Designing a minibinder against Si:dkey-241l7.4

How does a small protein hold a surface that mixes charged side chains, exposed backbone and greasy patches? This site on Si:dkey-241l7.4 has all three, and any polar group that gives up water needs a new partner. Every structure and outcome here is computed rather than measured, with each verdict on binding drawn from a predicted interface.

The target: MMFLLRSLLLLSIVFSMEGADEERLRCERGWSGSGSRCFRFFSRSVNWVTAERNCQSLGGNLASVHDQVENDFLLSLVPGSTRCWIGGHDGEQDGQWLWSDGSVYGYTNWCSGEPSGGSEHCLEINWTSNRCWNDQRCSTRMGYLCAKRRVPC

The starting binder, of 89 residues: EKFAFRLELEEEKNPDGEEEIYVSVDFIDKNGREFQMDKTLKEFYEIYRDYLEEEEITSYEELEKMSLKELKKLFAKVAIKVIKDILLQ

Predicted complex (target, then binder):
Amino acid sequence: MMFLLRSLLLLSIVFSMEGADEERLRCERGWSGSGSRCFRFFSRSVNWVTAERNCQSLGGNLASVHDQVENDFLLSLVPGSTRCWIGGHDGEQDGQWLWSDGSVYGYTNWCSGEPSGGSEHCLEINWTSNRCWNDQRCSTRMGYLCAKRRVPC
Amino acid sequence: EKFAFRLELEEEKNPDGEEEIYVSVDFIDKNGREFQMDKTLKEFYEIYRDYLEEEEITSYEELEKMSLKELKKLFAKVAIKVIKDILLQ
């Protein structure tokens, strides 16, 4: 079986009318979705705690990451040269990483040699050309990714 | 290698009352996993600058001058490349 470039475009390319009913079942405008969650990158540089509180004010948390496809999708939402906080932290006990949204910590994508430990207790993505994970001092300022559950009205 | 996608461009007022163009890309991987991307045209330019340079777009001003019809044709090509990079690394 073969799919050409044409078949990659089988879904219609359409100009949507404002207010289409499909938008009510989707993530809100400006948020990108995968599964039951919606995500948004914010370029304003802030420390980790401020980023987490900003996400909470929007009804979510800093993003957690649970498999490689999700990792790659989240990276696609962030400019390629931009460092970005996500929700991992180990400040309660060094080396014991938790997600701020309370989800199970399992999947990882640490860059080689990371996490380095010491005073670096917060998780950033898009580190090095491999776009992998780094632990960083939580007072460092950078952009951030929020996640929230997709909720019905 | 094979995925289906849908591309929409809509002009809407942002919370500040200014008109903005939003680009929405929905796609499904070979396992049926669904994804939705929704960003302003400016955000798409900043994230996808390298893909746009391959299409000879080197500034955001060039996108601002394009009609929605022209933008749809451009972003159909860009979306294919972006989705491949997400799904097929």
């Amino acid at each position: 079986m073969m799919f050409l470039l044409r078949s990659l475009l089988l879904l219609s390319i359409v100009f949507s009318m404002e207010g289409a009913d499909e938008e009510r079942l989707r993530c809100e405008r400006g948020w990108s979705g995968s599964g039951s969650r919606c995500f948004r990158f914010f370029s304003r540089s802030v420390n980790w705690v401020t980023a987490e509180r900003n996400c909470q004010s929007l009804g979510g948390n800093l993003a957690s990451v649970h498999d490689q496809v999700e990792n790659d999708f989240l990276l696609s939402l962030v400019p390629g040269s931009t460092r970005c906080w996500i929700g991992g932290h180990d400040g309660e006990q060094d080396g014991q990483w938790l997600w701020s949204d309370g989800s199970v910590y399992g999947y990882t994508n640490w860059c080689s040699g990371e996490p380095s430990g010491g005073s670096e207790h917060c998780l950033e993505i898009n580190w090095t050309s491999n776009r992998c994970w780094n632990d960083q001092r939580c007072s460092t300022r950078m952009g951030y990714l929020c996640a929230k559950r997709r909720v019905p009205c | 290698e094979k995925f289906a996608f849908r591309l929409e461009l809509e002009e809407e007022k942002n919370p500040d009352g200014e008109e903005e163009i939003y680009v929405s890309v929905d796609f499904i991987d070979k396992n049926g996993r669904e994804f939705q991307m929704d960003k302003t045209l400016k955000e798409f330019y900043e994230i996808y600058r390298d893909y746009l340079e391959e299409e000879e777009i080197t500034s955001y001003e060039e996108l601002e001058k394009m009609s929605l019809k022209e933008l749809k044709k451009l972003f159909a090509k860009v979306a294919i490349k972006v989705i491949k990079d997400i799904l097929l690394q």

Each mutant carries substitutions in the binder and is compared with the template, the best design so far.

What does M37N/D38Q do? In the binder's third strand, M37 rests on the target's F73, while D38 forms a salt bridge with target R29 and hydrogen bonds to G30 and S32. Predicted binding is far weaker, so the template stays. Q38 finds new backbone partners as the binder shifts, but N37 makes only glancing contact. The lost hydrophobic packing and ion pair may both matter.

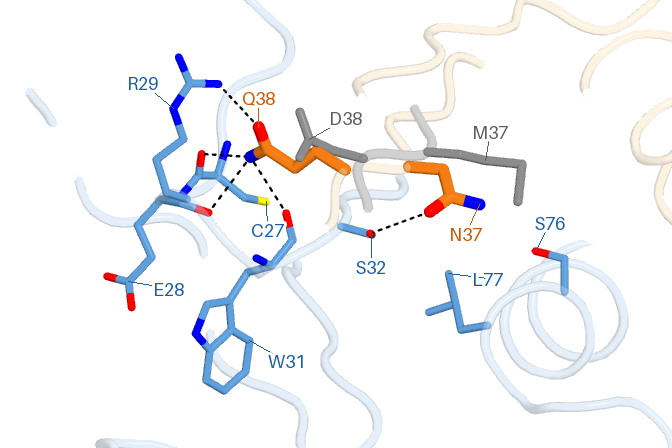
D38Q and M37N near target R29, W31, S32 and L77, with old side chains gray, new ones orange and target residues blue. Throughout, dashed lines are the polar contacts of just the one model drawn; only those that persist from model to model count as bonds in the text.

How does F5I/F35Q/D38S fare? Binder F5 touches target L9, F35 lies against target S34, V69 and F73, and D38 pairs with target R29. This mutant falls far behind in the prediction and is dropped. S38 keeps its hydrogen bonds without the salt bridge, I5 has no steady partner, and Q35 holds only target S34. Uncovering the hydrophobic V69 and F73 is a plausible cost.

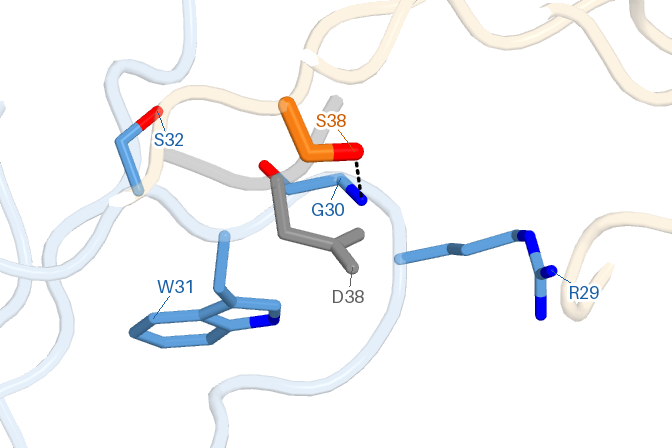
D38S beside target R29, G30, W31 and S32.

What about Q36S/D38N/I86F? Q36 meets target R26, C27 and G33, D38 pairs with target R29, and I86, in the third helix, touches target S76. Predicted binding is stronger, and this becomes the template. S36 and N38 preserve hydrogen bonds along the target's strand, while F86 spreads over target D72, L75, S76 and R131. That broader packing may explain the gain, but the salt bridge at 38 is evidently dispensable.

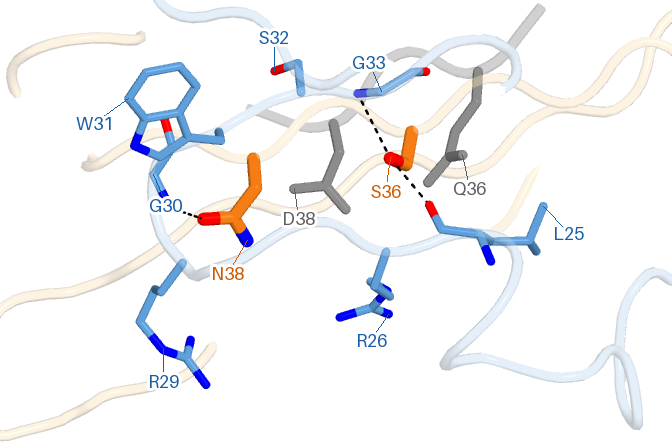
Q36S and D38N near target L25, R26, G30, S32 and G33.

Where does E11L/E19I/L87F lead? Neither glutamate has a steady target contact, and L87 sits against the target's F73. The mutant is predicted to bind more weakly and is set aside. F87 reaches target F73 and S76, but neighbouring F86 loses target D72 and R131. Perhaps the adjacent rings compete for room.

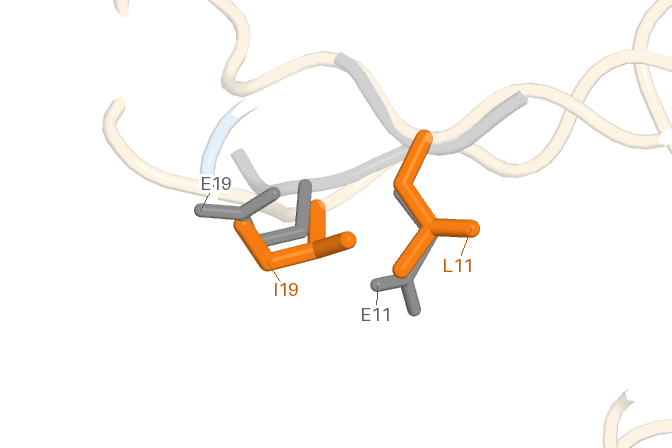
E11L and E19I, with the old binder laid onto the new pose and no target residue close enough to draw.

What follows from R33L/E46K/K72V? R33 forms a salt bridge with target D67 and leans on V69, while E46 and K72 only graze the target. Predicted binding is much weaker, and the template stands. The binder cannot be placed with confidence, so its new contacts are unknown. Losing the R33 ion pair is a reasonable suspect, though not an isolated one.

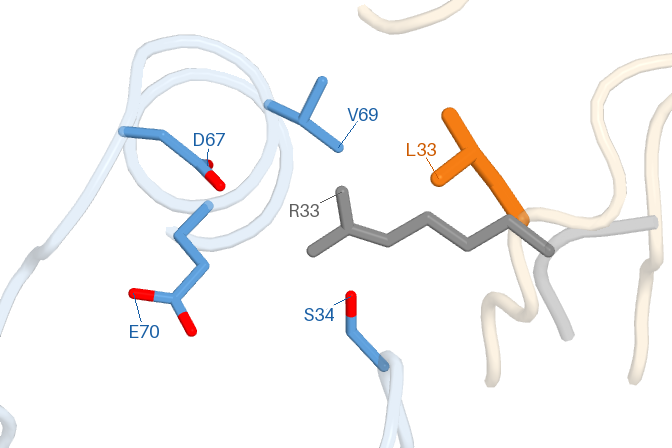
R33L near target S34, D67, V69 and E70.

How does E34K/L87F compare? E34 rests on target L25, and L87 on target F73. This pair comes out behind in the prediction and is not kept. K34 scarcely meets the target, and F87 again adds target S76. Both mutants containing L87F have lost ground, which casts suspicion on the larger ring.

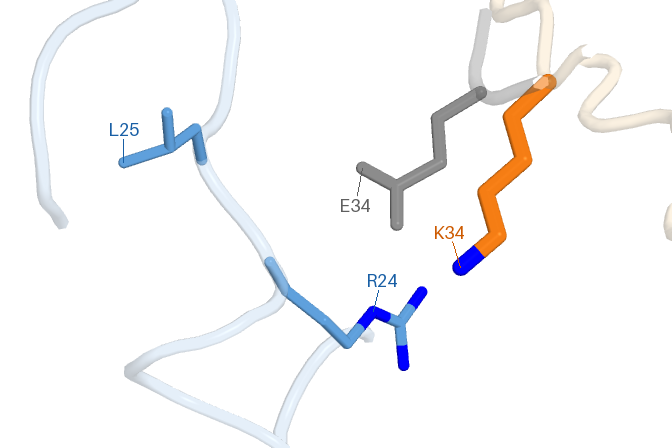
E34K beside target R24 and L25.

What happens with E12I/Y22W/I47W? E12 and Y22 both lie against target R29, E12 with a salt bridge, and I47 covers target F41, L77, V78 and P79. The combination is predicted to diminish binding sharply and is discarded. I12 still touches the arginine but cannot balance its charge, W22 adds target G30, and W47 loses target F41. The missing charge or the bulk at 47 could be responsible.

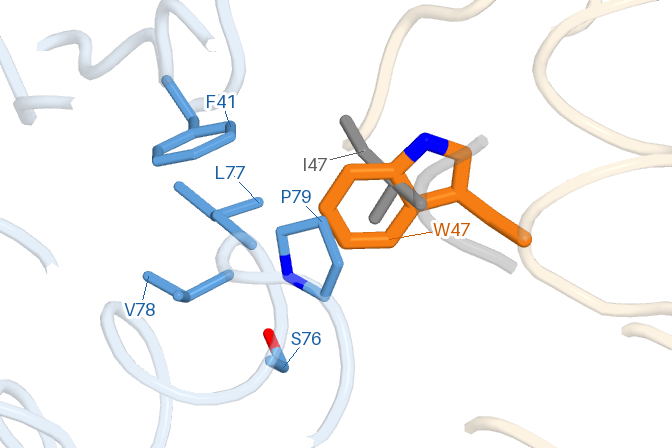
I47W near target F41, L77, V78 and P79.

What do we expect of E34K/M37W? E34 contacts target L25, and M37 contacts target F73. The mutant is predicted to bind more tightly and takes over as the template. K34 again makes little contact, whereas W37 keeps target F73 and adds a hydrogen bond to S76. Tryptophan offers both a broad ring and an NH donor, making it the likelier contributor.

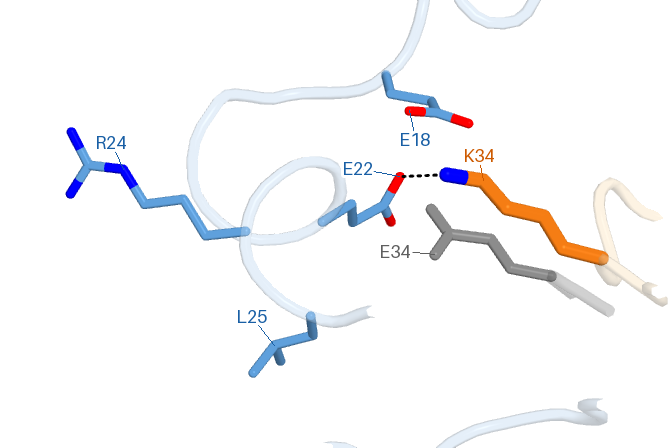
E34K near target E18, E22, R24 and L25.

And D26I/N38L? D26 now has no steady partner, while N38 touches target R29 and hydrogen bonds to G30 and S32. The prediction puts this mutant far behind, leaving the template in place. I26 finds target M17 and L25, but L38 trades the S32 bond for main-chain bonds to target G30 and W31. Leucine's side chain cannot hydrogen bond, which may suit this polar spot poorly.

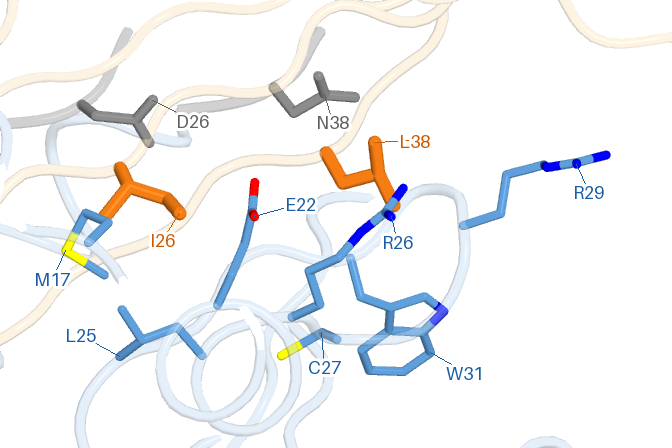
N38L and D26I near target M17, L25, R29 and W31.

What is the effect of E11L/Y22W/E46D? E11 has no steady contact, Y22 lies on target R29, and E46 brushes target P79. Predicted binding is about the same, so the template remains. W22 covers target R29 and G30, and the others gain nothing. Tryptophan seems tolerated at 22, pointing the earlier loss toward E12I or I47W.

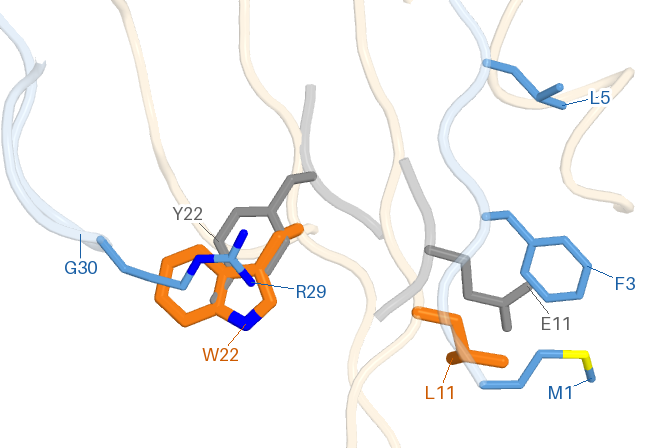
Y22W and E11L with target F3, L5, R29 and G30.

How about S36F/K72A? S36 hydrogen bonds to the backbone of target G33, and K72 has no lasting contact. The mutant comes out level in the prediction and is not adopted. F36 settles on target R26 and C27 and retains the backbone-to-backbone bond with G33. That bond needs no particular side chain, which may explain the tolerance.

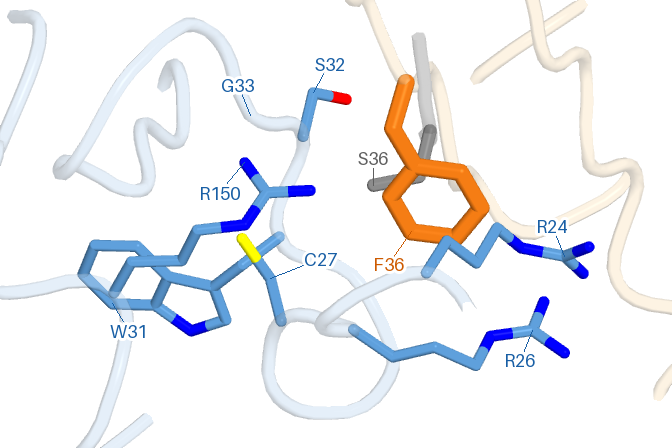
S36F near target R26, C27, S32 and G33.

Where does E10Q/I47N/E64N land? E10 forms a salt bridge with target R29, I47 touches target V78 and P79, and E64 has no steady partner. Predicted binding holds steady, as does the template. Q10 all but leaves the arginine, while N47 keeps its packing and hydrogen bonds to the backbone of target S76 and V78. Either the E10 bridge matters little or the new bonds offset its loss.

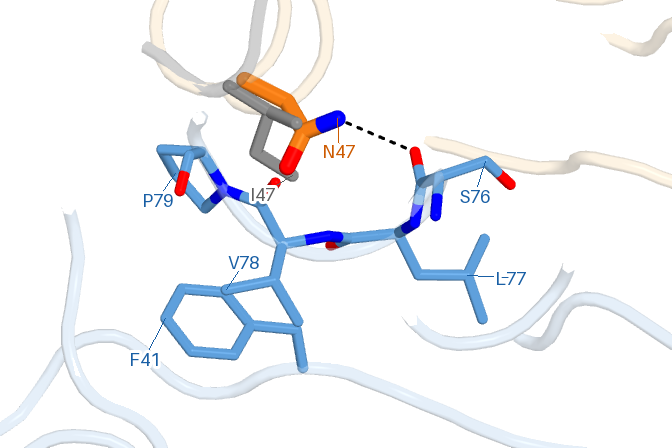
I47N beside target S76, L77, V78 and P79.

What comes of L9M/L68N? Neither leucine, in the binder's first strand and third helix, steadily touches the target. Predicted binding is essentially unchanged, and neither substitution is kept. The replacements make no steady contact either, which probably explains the indifference.

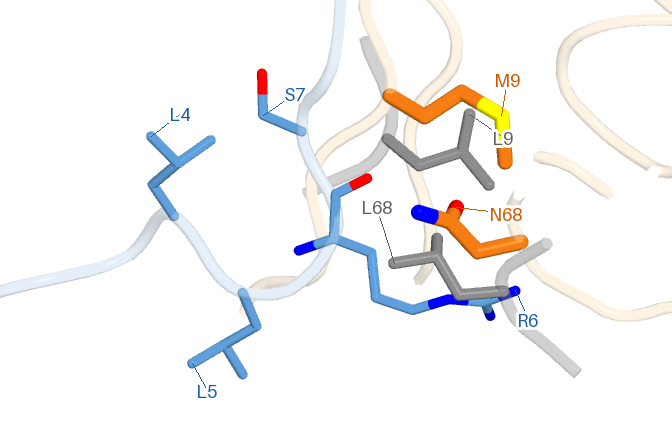
L9M and L68N with target L4, L5, R6 and S7.

What does E19I/K39R/L63V bring? Only K39 has a steady contact, with target L77. The set is predicted to boost binding, and it becomes the template. R39 lies on target G30 and hydrogen bonds to the backbone of F41, despite the like charge of target R40 nearby. With I19 and V63 still lacking partners, arginine's reach and hydrogen bonding are the likely benefit.

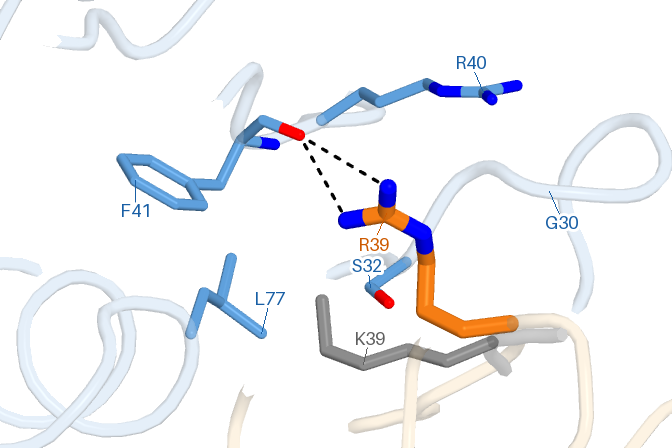
K39R near target G30, R40, F41 and L77.

How does R39K/I47M perform? R39 holds target G30 and F41, and I47 touches target P79. Predicted binding is weaker, so the template is retained. M47 adds target L77, but K39 merely brushes that leucine and loses the backbone bond. This supports a role for arginine, although M47 could share the blame.

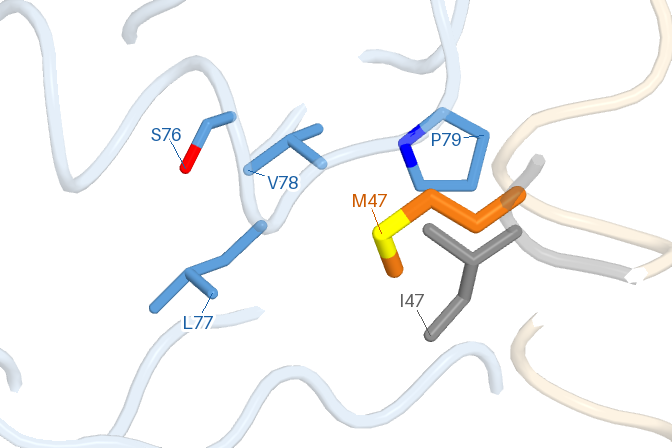
I47M beside target S76, L77, V78 and P79.

What should we make of Y22H/K72L/V82R? Y22 rests on target R29, K72 has no steady contact, and V82 grazes target S76. The mutant is predicted to bind far more weakly and is left behind. H22 still touches the arginine and even hydrogen bonds to it, while L72 and R82 gain nothing. The binder shifts, and N38 and R39 lose bonds to the target's backbone, but the contacts do not show which substitution causes this.

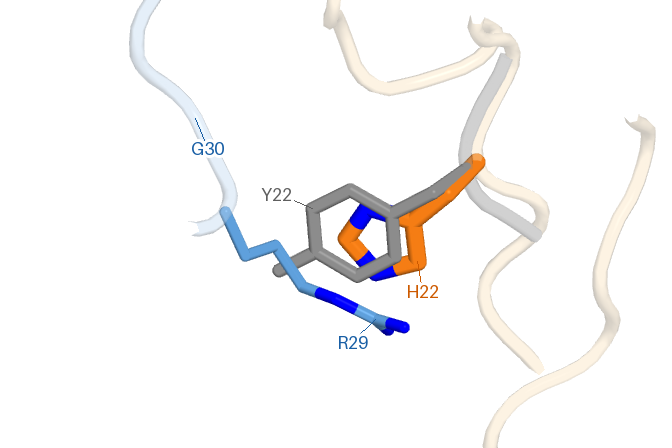
Y22H beside target R29 and G30.

What results from E8D/E12D/Y48R? E8 hardly touches the target, E12 pairs with target R29, and Y48 hydrogen bonds to the backbone of target S76. It comes out far behind in the prediction, and the template survives. D12 and R48 keep those interactions, yet the binder moves, and R39 loses target F41 while W37 loses target L77. Perhaps the shorter acid or the missing ring alters how the binder sits.

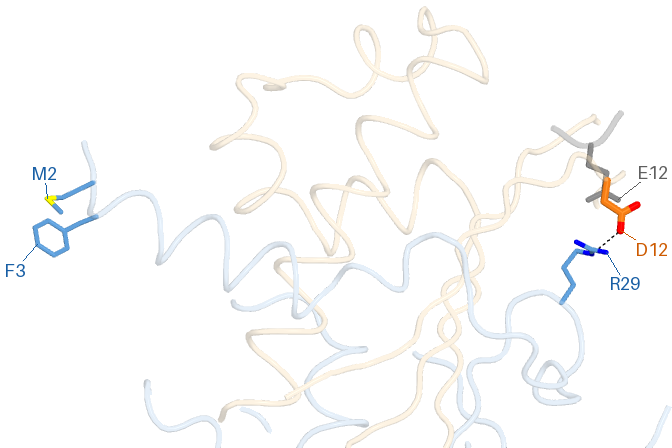
E12D with target M2, F3 and R29.

What does E11L/P15E/Y22W change? E11 and the loop residue P15 have no steady contacts, and Y22 lies on target R29. Predicted binding is much as before, so the template is unchanged. W22 again adds target G30, suggesting that either large ring serves here.

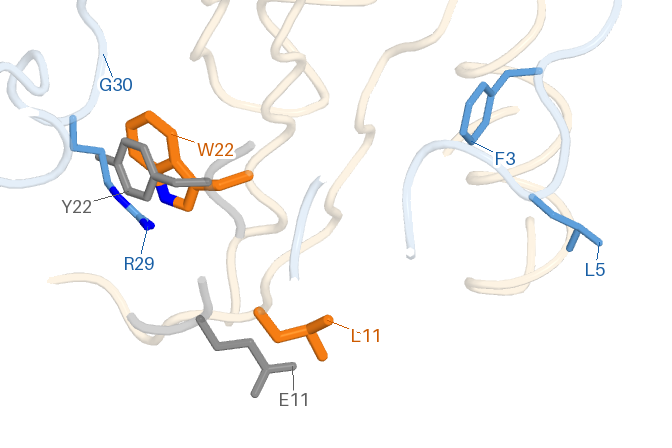
Y22W and E11L with target F3, L5, R29 and G30.

The best design overall carries E19I/E34K/Q36S/M37W/D38N/K39R/L63V/I86F. It is predicted to bind far more tightly than the starting binder, with a confidently modelled interface in which K34 now pairs with target E22.

Its sequence: EKFAFRLELEEEKNPDGEIEIYVSVDFIDKNGRKFSWNRTLKEFYEIYRDYLEEEEITSYEEVEKMSLKELKKLFAKVAIKVIKDFLLQ

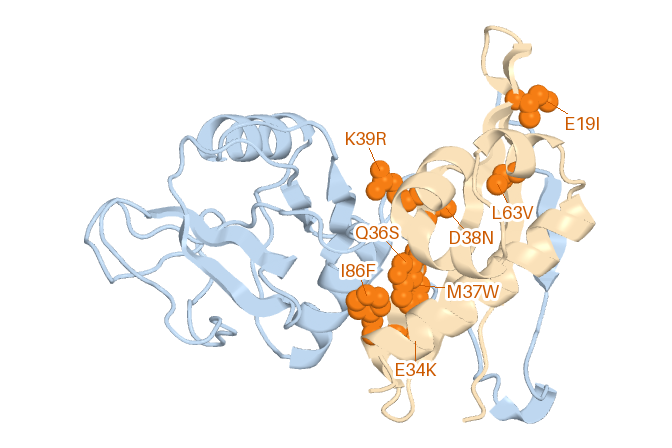
The final complex, with the target pale blue, the binder pale orange and side chains that differ from the start as orange spheres.

So what does this target want? Since the substitutions came in groups, each preference is an inference. The predictions favor a third strand that hydrogen bonds to the target's G30 to G33 stretch, with compact, polar asparagine at 38 and arginine at 39 reaching the backbone of target F41. They favor aromatics at binder positions 35, 37 and 86, covering target V69, F73, L75 and L77, with leucine at 87. Around these, they favor R33 opposite target D67, E12 and tyrosine or tryptophan at 22 against target R29, and Y48 at target S76.

Positions 10 and 36 appear more forgiving, and 47 accepts isoleucine or asparagine. The predictions argue against polar replacements at 35 or 37, leucine at 38, phenylalanine at 87, and giving up R33 or E12. Above all, they favor added contact only when it leaves the existing packing and backbone bonds in place.